Engineer: Which surface of the target does this binder cover?

Analyst: An exposed β-strand edge and the neighbouring hydrophobic face of GCM10011511_10800, a UPF0102 protein from Bacteroidota. The binder is a 94-residue minibinder. All structures and binding effects here are computed and would need confirming by experiment.

Engineer: The target sequence is: MPSNTEIGSRGEMLAAQWLTKQGFDILKRNFRHGRYEVDIIAGRNAILHFIEVKSRRSITYGHPEESISRKKLEHILQGAAGWLCQWPGYRRVQYDVLAITIRNGAPPEYAFFEDVYL

The starting binder is: GPHLERLLRQMRAAYAAIALIREVLGTDDVRIIVKVRPDTAAERRAFPPGALQVTIEAPYTPGDAEIVRRRVREIFAAEGLGVEVAFAPYRPDQ

The predicted pose of the binder on its target:
């Protein structure tokens, strides 16, 4: 059985591939600012997306708030003016969650939740 | 906590919808996108203000599509979420 690290690594690779097919321009992976790391920064339609990738083997596990930090979300969104200066050509910033369920013998399931806010 | 409740409702509804879609369409290749704000003018015209845009990528027939749209709206409504449902062009596992 793959380890949690192997599942996370596969999930991030699958996420980047899927997002590219969805028309995103992948700008950065594993972006670190202060103590926070964002899995993917991507652009589409003049929107700068900060994307958290959640990989799992079972869709029935029901604790998504354990994997989403309010402090990280607030940190990223409060810095929006700075991000737009750093990546010019975008008009707003949003925070997204891409949940990938990795399945044996079947295509991965993708559930993409855009514009998460508190 | 209550500050994450909207996302939790969206996730529960999305996963229930995926299970329904697999059953009705007979496919394991399902992708769902849940979106709060339209990106384009075309999307803004297609969806009422305040409704979530739910886009499904799965192989379908026109008859099954209407069944899926109705059932998915009901699933999201059970979580207190108003949605408009659309199908995007389907591309096999890539």
């Amino acid at each position: 059985m793959p380890s949690n690290t192997e599942i996370g690594s596969r999930g991030e690779m699958l996420a980047a591939q899927w997002l590219t097919k969805q028309g995103f321009d992948i700008l950065k992976r594993n972006f670190r600012h202060g103590r926070y790391e964002v899995d993917i920064i991507a652009g589409r339609n003049a929107i700068l997306h900060f994307i958290e990738v959640k990989s799992r083997r079972s869709i029935t596990y029901g604790h998504p708030e354990e994997s989403i930090s309010r402090k990280k979300l607030e940190h990223i969104l409060q810095g929006a003016a700075g991000w737009l200066c750093q990546w010019p050509g975008y008009r707003r910033v949003q925070y997204d969650v891409l949940a990938i369920t990795i399945r044996n013998g079947a295509p991965p399931e993708y559930a993409f939740f855009e514009d998460v806010y508190l | 906590g209550p500050h994450l409740e909207r996302l939790l409702r969206q996730m529960r509804a999305a996963y229930a919808a995926i299970a329904l879609i697999r059953e009705v369409l007979g496919t394991d290749d399902v992708r769902i996108i849940v979106k709060v704000r339209p990106d384009t003018a075309a999307e803004r015209r297609a969806f009422p203000p305040g409704a979530l845009q739910v886009t499904i990528e799965a192989p379908y027939t026109p008859g099954d599509a209407e069944i899926v749209r109705r059932r998915v709206r009901e699933i999201f409504a059970a979580e207190g979420l108003g949605v408009e449902v659309a199908f995007a062009p389907y591309r096999p596992d890539q």

How do they meet?

Analyst: The binder's first strand pairs with the target's backbone at Tyr110, Phe112 and Glu114, while its first helix lies over target Phe113. The best design at any point is the parent sequence, initially this one.

Engineer: Would I regret ordering leucine in place of Arg31 with serine in place of Ile33?

Analyst: Probably; predicted binding gets worse. Leu31 trades the target's Tyr110 for Trp18. Ile33 rests against target Trp18 and Phe112, whereas serine only grazes Phe112, and is plausibly too small and polar for that aromatic patch.

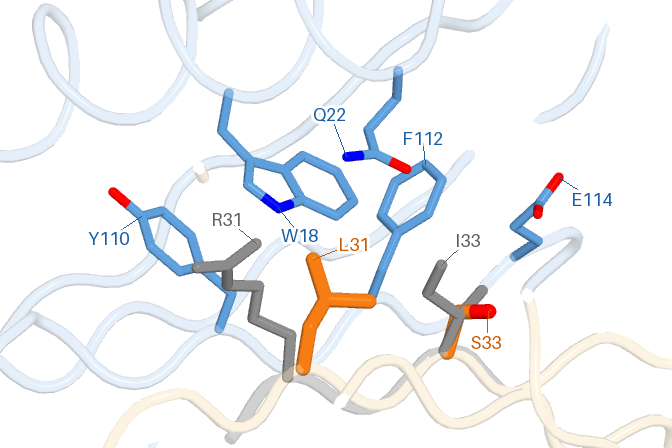
Serine in place of Ile33 and leucine in place of Arg31 near target Trp18, Tyr110 and Phe112, with old side chains gray, new ones orange and target residues blue. Only one of the repeated predictions is pictured each time, with dashes for its possible hydrogen bonds; only those that persist from model to model count as bonds in the text.

Engineer: How would methionine in place of Ile33 and aspartate in place of Arg37 fare?

Analyst: Likely worse than the parent sequence. Methionine keeps both aromatic contacts, but Arg37's salt bridge to target Asp115 becomes a meeting of negative charges, which is the likelier cost.

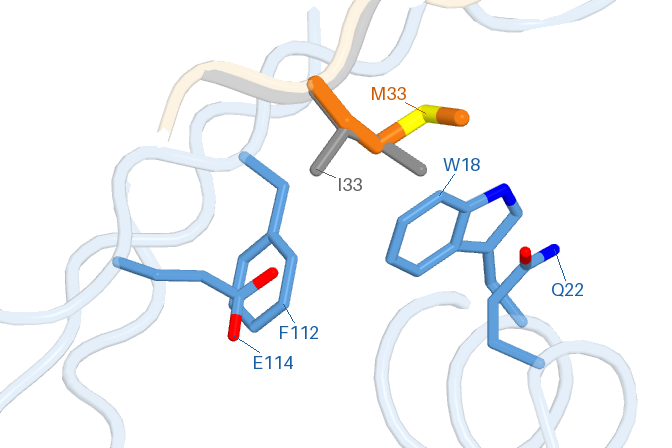
Methionine in place of Ile33, near target Trp18 and Phe112.

Engineer: Is leucine in place of both Met11 and Val34 an improvement?

Analyst: No, a large predicted regression, with no reliable docking. Met11 and Val34 both touch target Phe113, and Val34 also pairs with the target's backbone. Leucine's shape may fit poorly at either position.

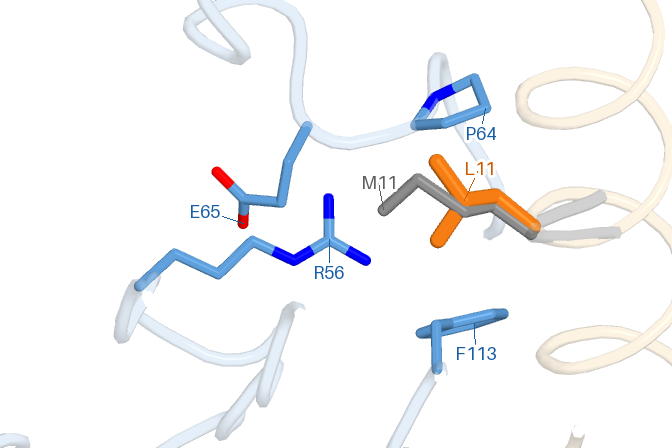
Leucine in place of Met11, near target Pro64 and Phe113.

Engineer: Explain the effect of glutamate in place of Asp29, alanine in place of Val34 and tyrosine in place of Asp93.

Analyst: They impair predicted binding. Ala34 keeps the strand pairing and Tyr93 reaches target Lys21, but position 29 leaves target Pro107, and the binder's Ile32 and Ile33 lose contacts. Alanine, a weaker strand former than valine, may loosen this segment.

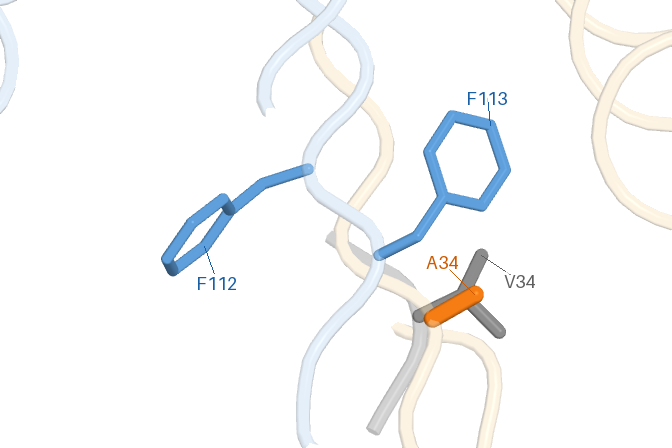
Alanine in place of Val34, near target Phe112 and Phe113.

Engineer: Would I regret tryptophan in place of His3, aspartate in place of Leu4 and glutamate in place of Asp29?

Analyst: Not really; predicted binding is about unchanged. Position 3 trades target Leu118 for Ile68, Arg70, Leu73 and Tyr117, Asp4 loses leucine's faint contact with Ile68, and Glu29 stays against target Pro107. The broader contact brings no net gain, so the parent sequence stays.

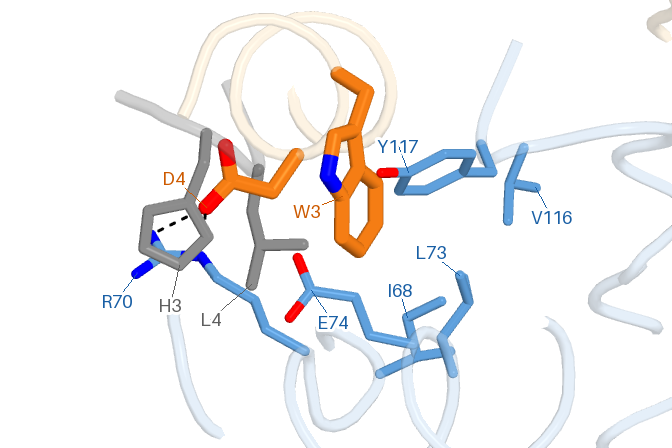
Tryptophan in place of His3 and aspartate in place of Leu4 near target Ile68, Arg70 and Tyr117, with the old binder overlaid on the new pose.

Engineer: Were the binder to carry valine in place of Asp28 and tyrosine in place of Arg37, how would it fare?

Analyst: Likely worse. Val28 keeps a backbone hydrogen bond to target Arg103 but cannot form aspartate's salt bridge. Tyr37 loses the bridge to target Asp115 and finds no lasting partner. Either lost charge pair could matter.

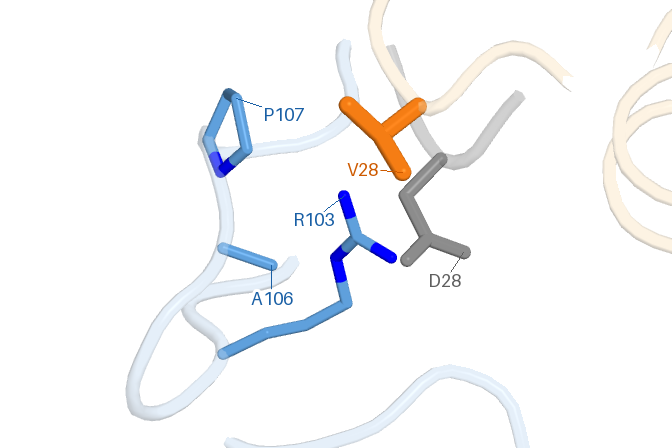
Valine in place of Asp28, near target Arg103 and Pro107.

Engineer: Does tryptophan in place of Tyr15, with tyrosine in place of Thr40, improve binding?

Analyst: No, it is a predicted regression. The larger ring at 15 moves from target Arg56 and Ile59 to Ala99 and Ala111, perhaps displacing the binder's Ile32, which loses Ala111. Tyr40 gives up threonine's slight contact with target Asn45.

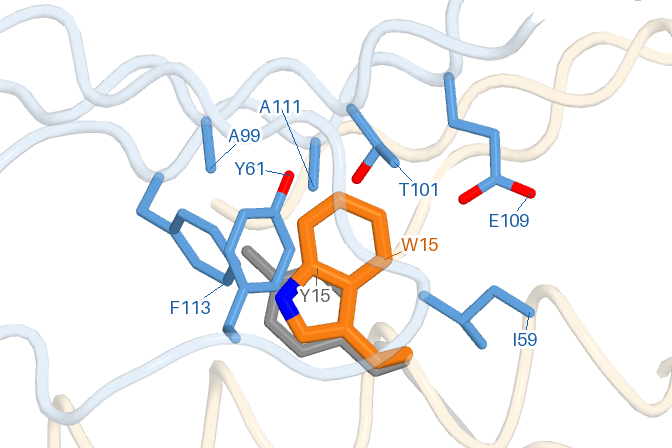
Tryptophan in place of Tyr15, near target Ile59, Ala99 and Ala111.

Engineer: What do methionine in place of Asp29 and aspartate in place of Lys35 do?

Analyst: They sharply impair predicted binding, leaving no dependable pose. In the parent sequence, Asp29 touches target Pro107 and Lys35 lies against target Glu114. Aspartate at 35 might repel that glutamate and weaken the strand, though methionine may share the blame.

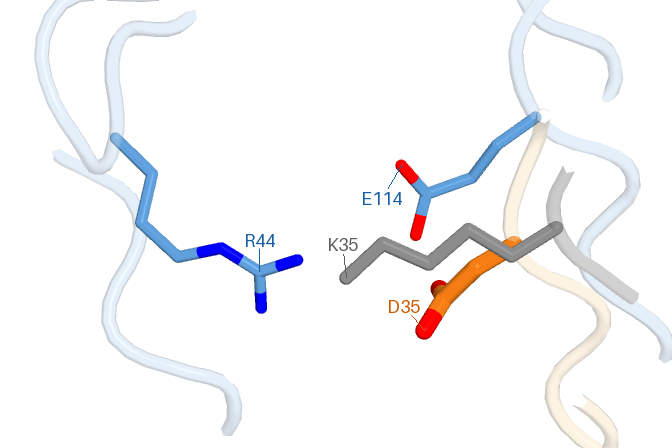
Aspartate in place of Lys35, overlaid on the earlier pose near target Arg44 and Glu114.

Engineer: Would I regret aspartate in place of Gly1, glutamine in place of Leu8 and valine in place of Ile33?

Analyst: No, predicted binding improves, and this variant becomes the parent sequence. Asp1 forms a salt bridge with target Arg70 where glycine has no partner. Gln8 lets go of target Pro64, and Val33 keeps target Phe112 while trading Trp18 for Glu114. The new charge pair is a plausible contributor, but no swap is isolated.

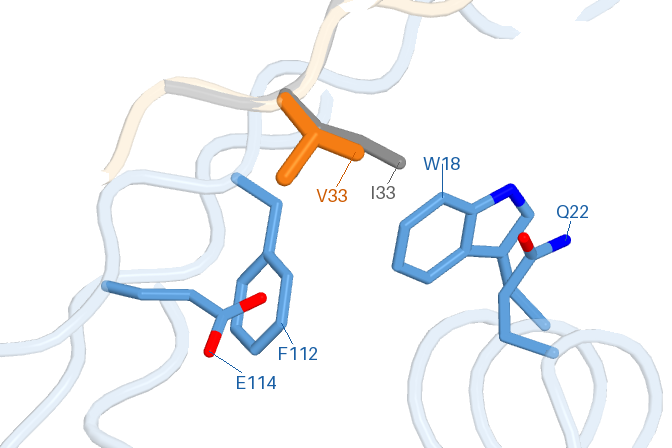
Valine in place of Ile33, near target Trp18, Phe112 and Glu114.

Engineer: How would alanine in place of Val30 and serine in place of Ala86 compare?

Analyst: Likely better, and both carry forward. Val30 only brushes target Glu109 and Tyr110, whereas Ala30 makes a backbone hydrogen bond to target Arg103. Position 86 stays off the interface. The binder also repositions: its Val34 now pairs with target Tyr110, and its Lys35 reaches target Trp18. The smaller loop residue may let the strand slide into this new register.

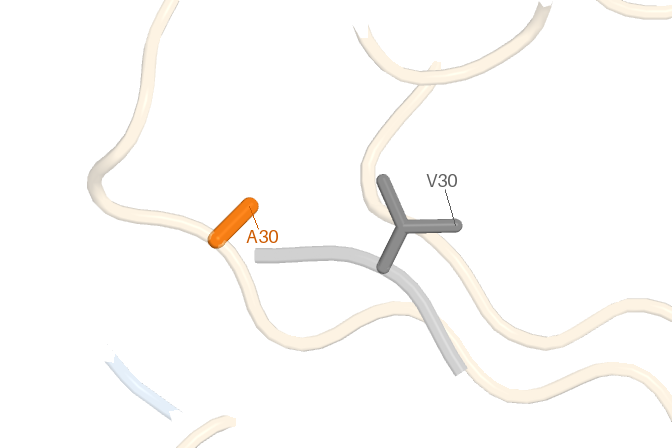
Alanine in place of Val30, with the old binder overlaid on the new pose and no target residue close enough to draw.

Engineer: Is isoleucine in place of Val33, with glutamine in place of Glu57, an improvement?

Analyst: No, a predicted regression. Gln57 firms up a marginal contact with target Gln22 into a hydrogen bond, but position 33 moves from target Tyr110 to Phe112, and the binder's Val34 loses its pairing with Tyr110. The strand seems to slip back toward its earlier register.

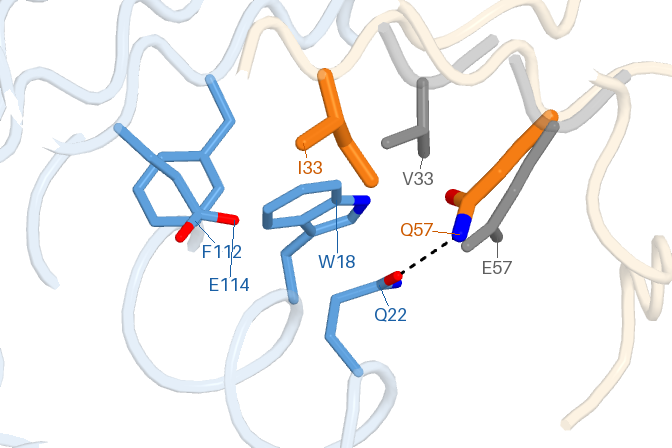
Isoleucine in place of Val33 and glutamine in place of Glu57 near target Trp18, Gln22 and Phe112, with the old binder overlaid on the new pose.

Engineer: Explain what lysine in place of both Ala14 and Arg45 does.

Analyst: It severely impairs predicted binding, and no trustworthy complex emerges. Arg45 has no stable target partner, while Ala14 sits against target Phe113. A long, charged side chain probably cannot fit there.

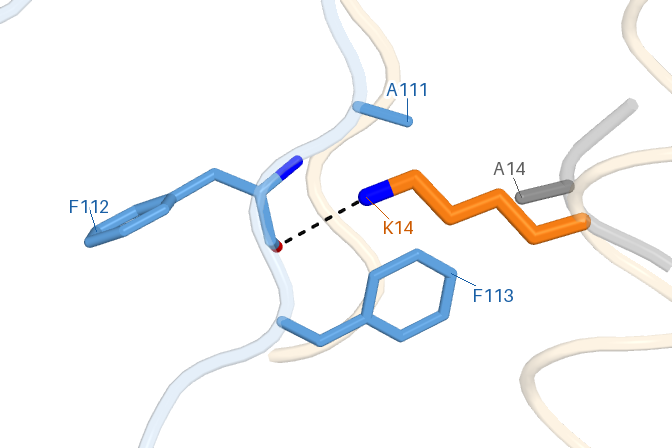
Lysine in place of Ala14, near target Ala111 and Phe113.

Engineer: Would I regret leucine in place of Ile18, alanine in place of Arg22 and threonine in place of Ile32?

Analyst: Probably; predicted binding gets much worse. Leu18 still touches target Glu109, but Ala22 loses the salt bridge to it, and Thr32 loses the backbone pairing with target Tyr110. Together these losses may unfasten that end of the interface.

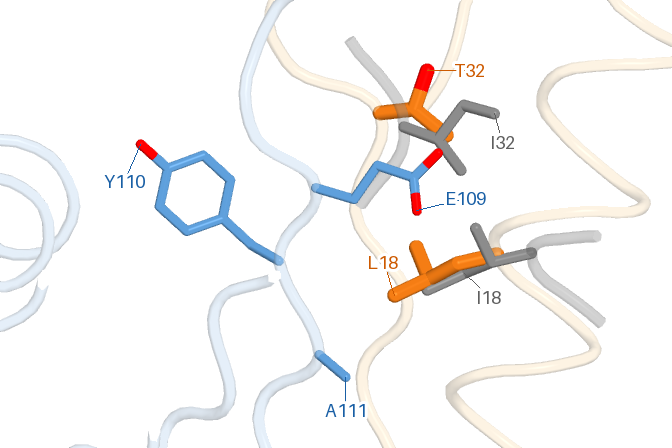
Leucine in place of Ile18 and threonine in place of Ile32, near target Glu109, Tyr110 and Ala111.

Engineer: How would the binder fare with alanine in place of Arg45 and isoleucine in place of Glu57?

Analyst: Likely far worse. Position 45 stays clear of the target and 57 only skims target Gln22, before and after, so their own contacts do not explain it. The binder moves, however, separating its Leu7 from target Phe113 and its Val34 from target Tyr110.

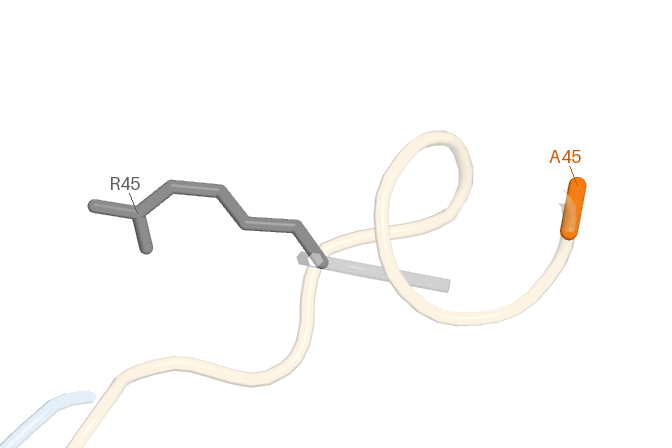
Alanine in place of Arg45, with the old binder overlaid on the new pose and no target residue close enough to draw.

Engineer: Does isoleucine in place of Leu7, with leucine in place of Tyr60, improve binding?

Analyst: Yes, it is a predicted improvement and the new parent sequence. Ile7 keeps target Phe113 and Val116 but releases Ile68, and position 60 remains off the interface. The binder's Tyr15 gains a hydrogen bond to target Glu66 and contact with Ala111, so the helix may be seated better.

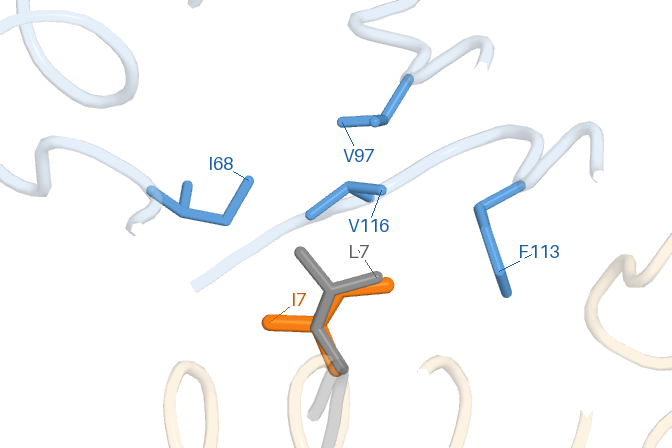
Isoleucine in place of Leu7, near target Ile68, Phe113 and Val116.

Engineer: What do methionine in place of Leu4 and serine in place of Val36 do?

Analyst: They greatly impair predicted binding. Met4 keeps target Ile68 and Arg70 and adds Leu118. Ser36, though, loses valine's backbone pairing with target Phe112 and Glu114 and its contact with Phe113. The binder shifts, and its Ile7 and Gln10 leave Phe113 too. Valine at 36 probably anchors both strand and helix.

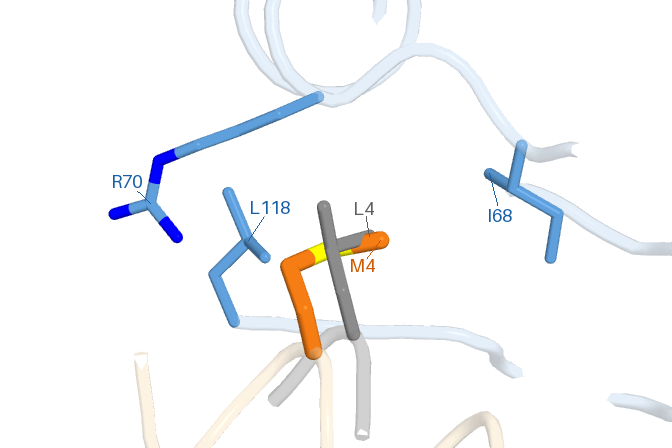
Methionine in place of Leu4, near target Ile68, Arg70 and Leu118.

Engineer: Which design is best overall?

Analyst: The one carrying Asp1, Ile7, Gln8, Ala30, Val33, Leu60 and Ser86. It is predicted to bind far better than the start, with a confidently modelled interface.

Its sequence is: DPHLERIQRQMRAAYAAIALIREVLGTDDARIVVKVRPDTAAERRAFPPGALQVTIEAPLTPGDAEIVRRRVREIFAAEGLGVEVSFAPYRPDQ

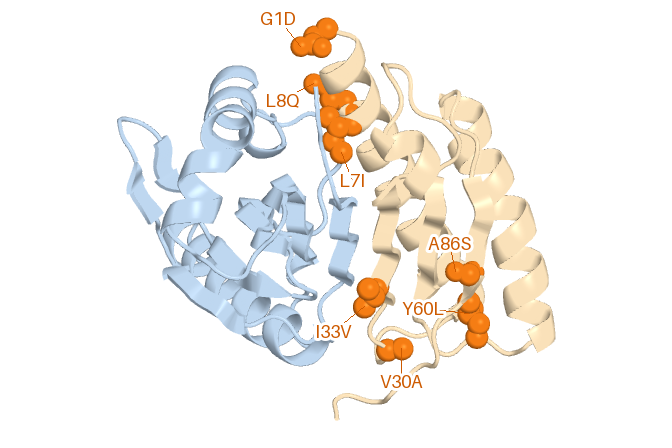
The final complex, with the target pale blue, the binder pale orange and side chains that differ from the start as orange spheres.

Engineer: What does this target want from a binder?

Analyst: The predictions favor a strand whose hydrophobic, β-branched residues, Ile32, Val34 and Val36, pair with target Tyr110, Phe112 and Glu114, while Val33 and Lys35 lie against target Trp18. They favor a helix covering target Phe113 with Ile7, Gln10, Met11 and a small Ala14, plus Tyr15 reaching target Glu66. Around the rim, they favor complementary charges: binder Asp1, Arg22 and Asp28 opposite target Arg70, Glu109 and Arg103.

The swaps come in groups, so individual blame is uncertain. Still, the predictions argue against serine or threonine in the pairing strand, aspartate at binder positions 35 or 37 near the target's acidic residues, a long charged side chain at 14, and removing the rim's salt bridges.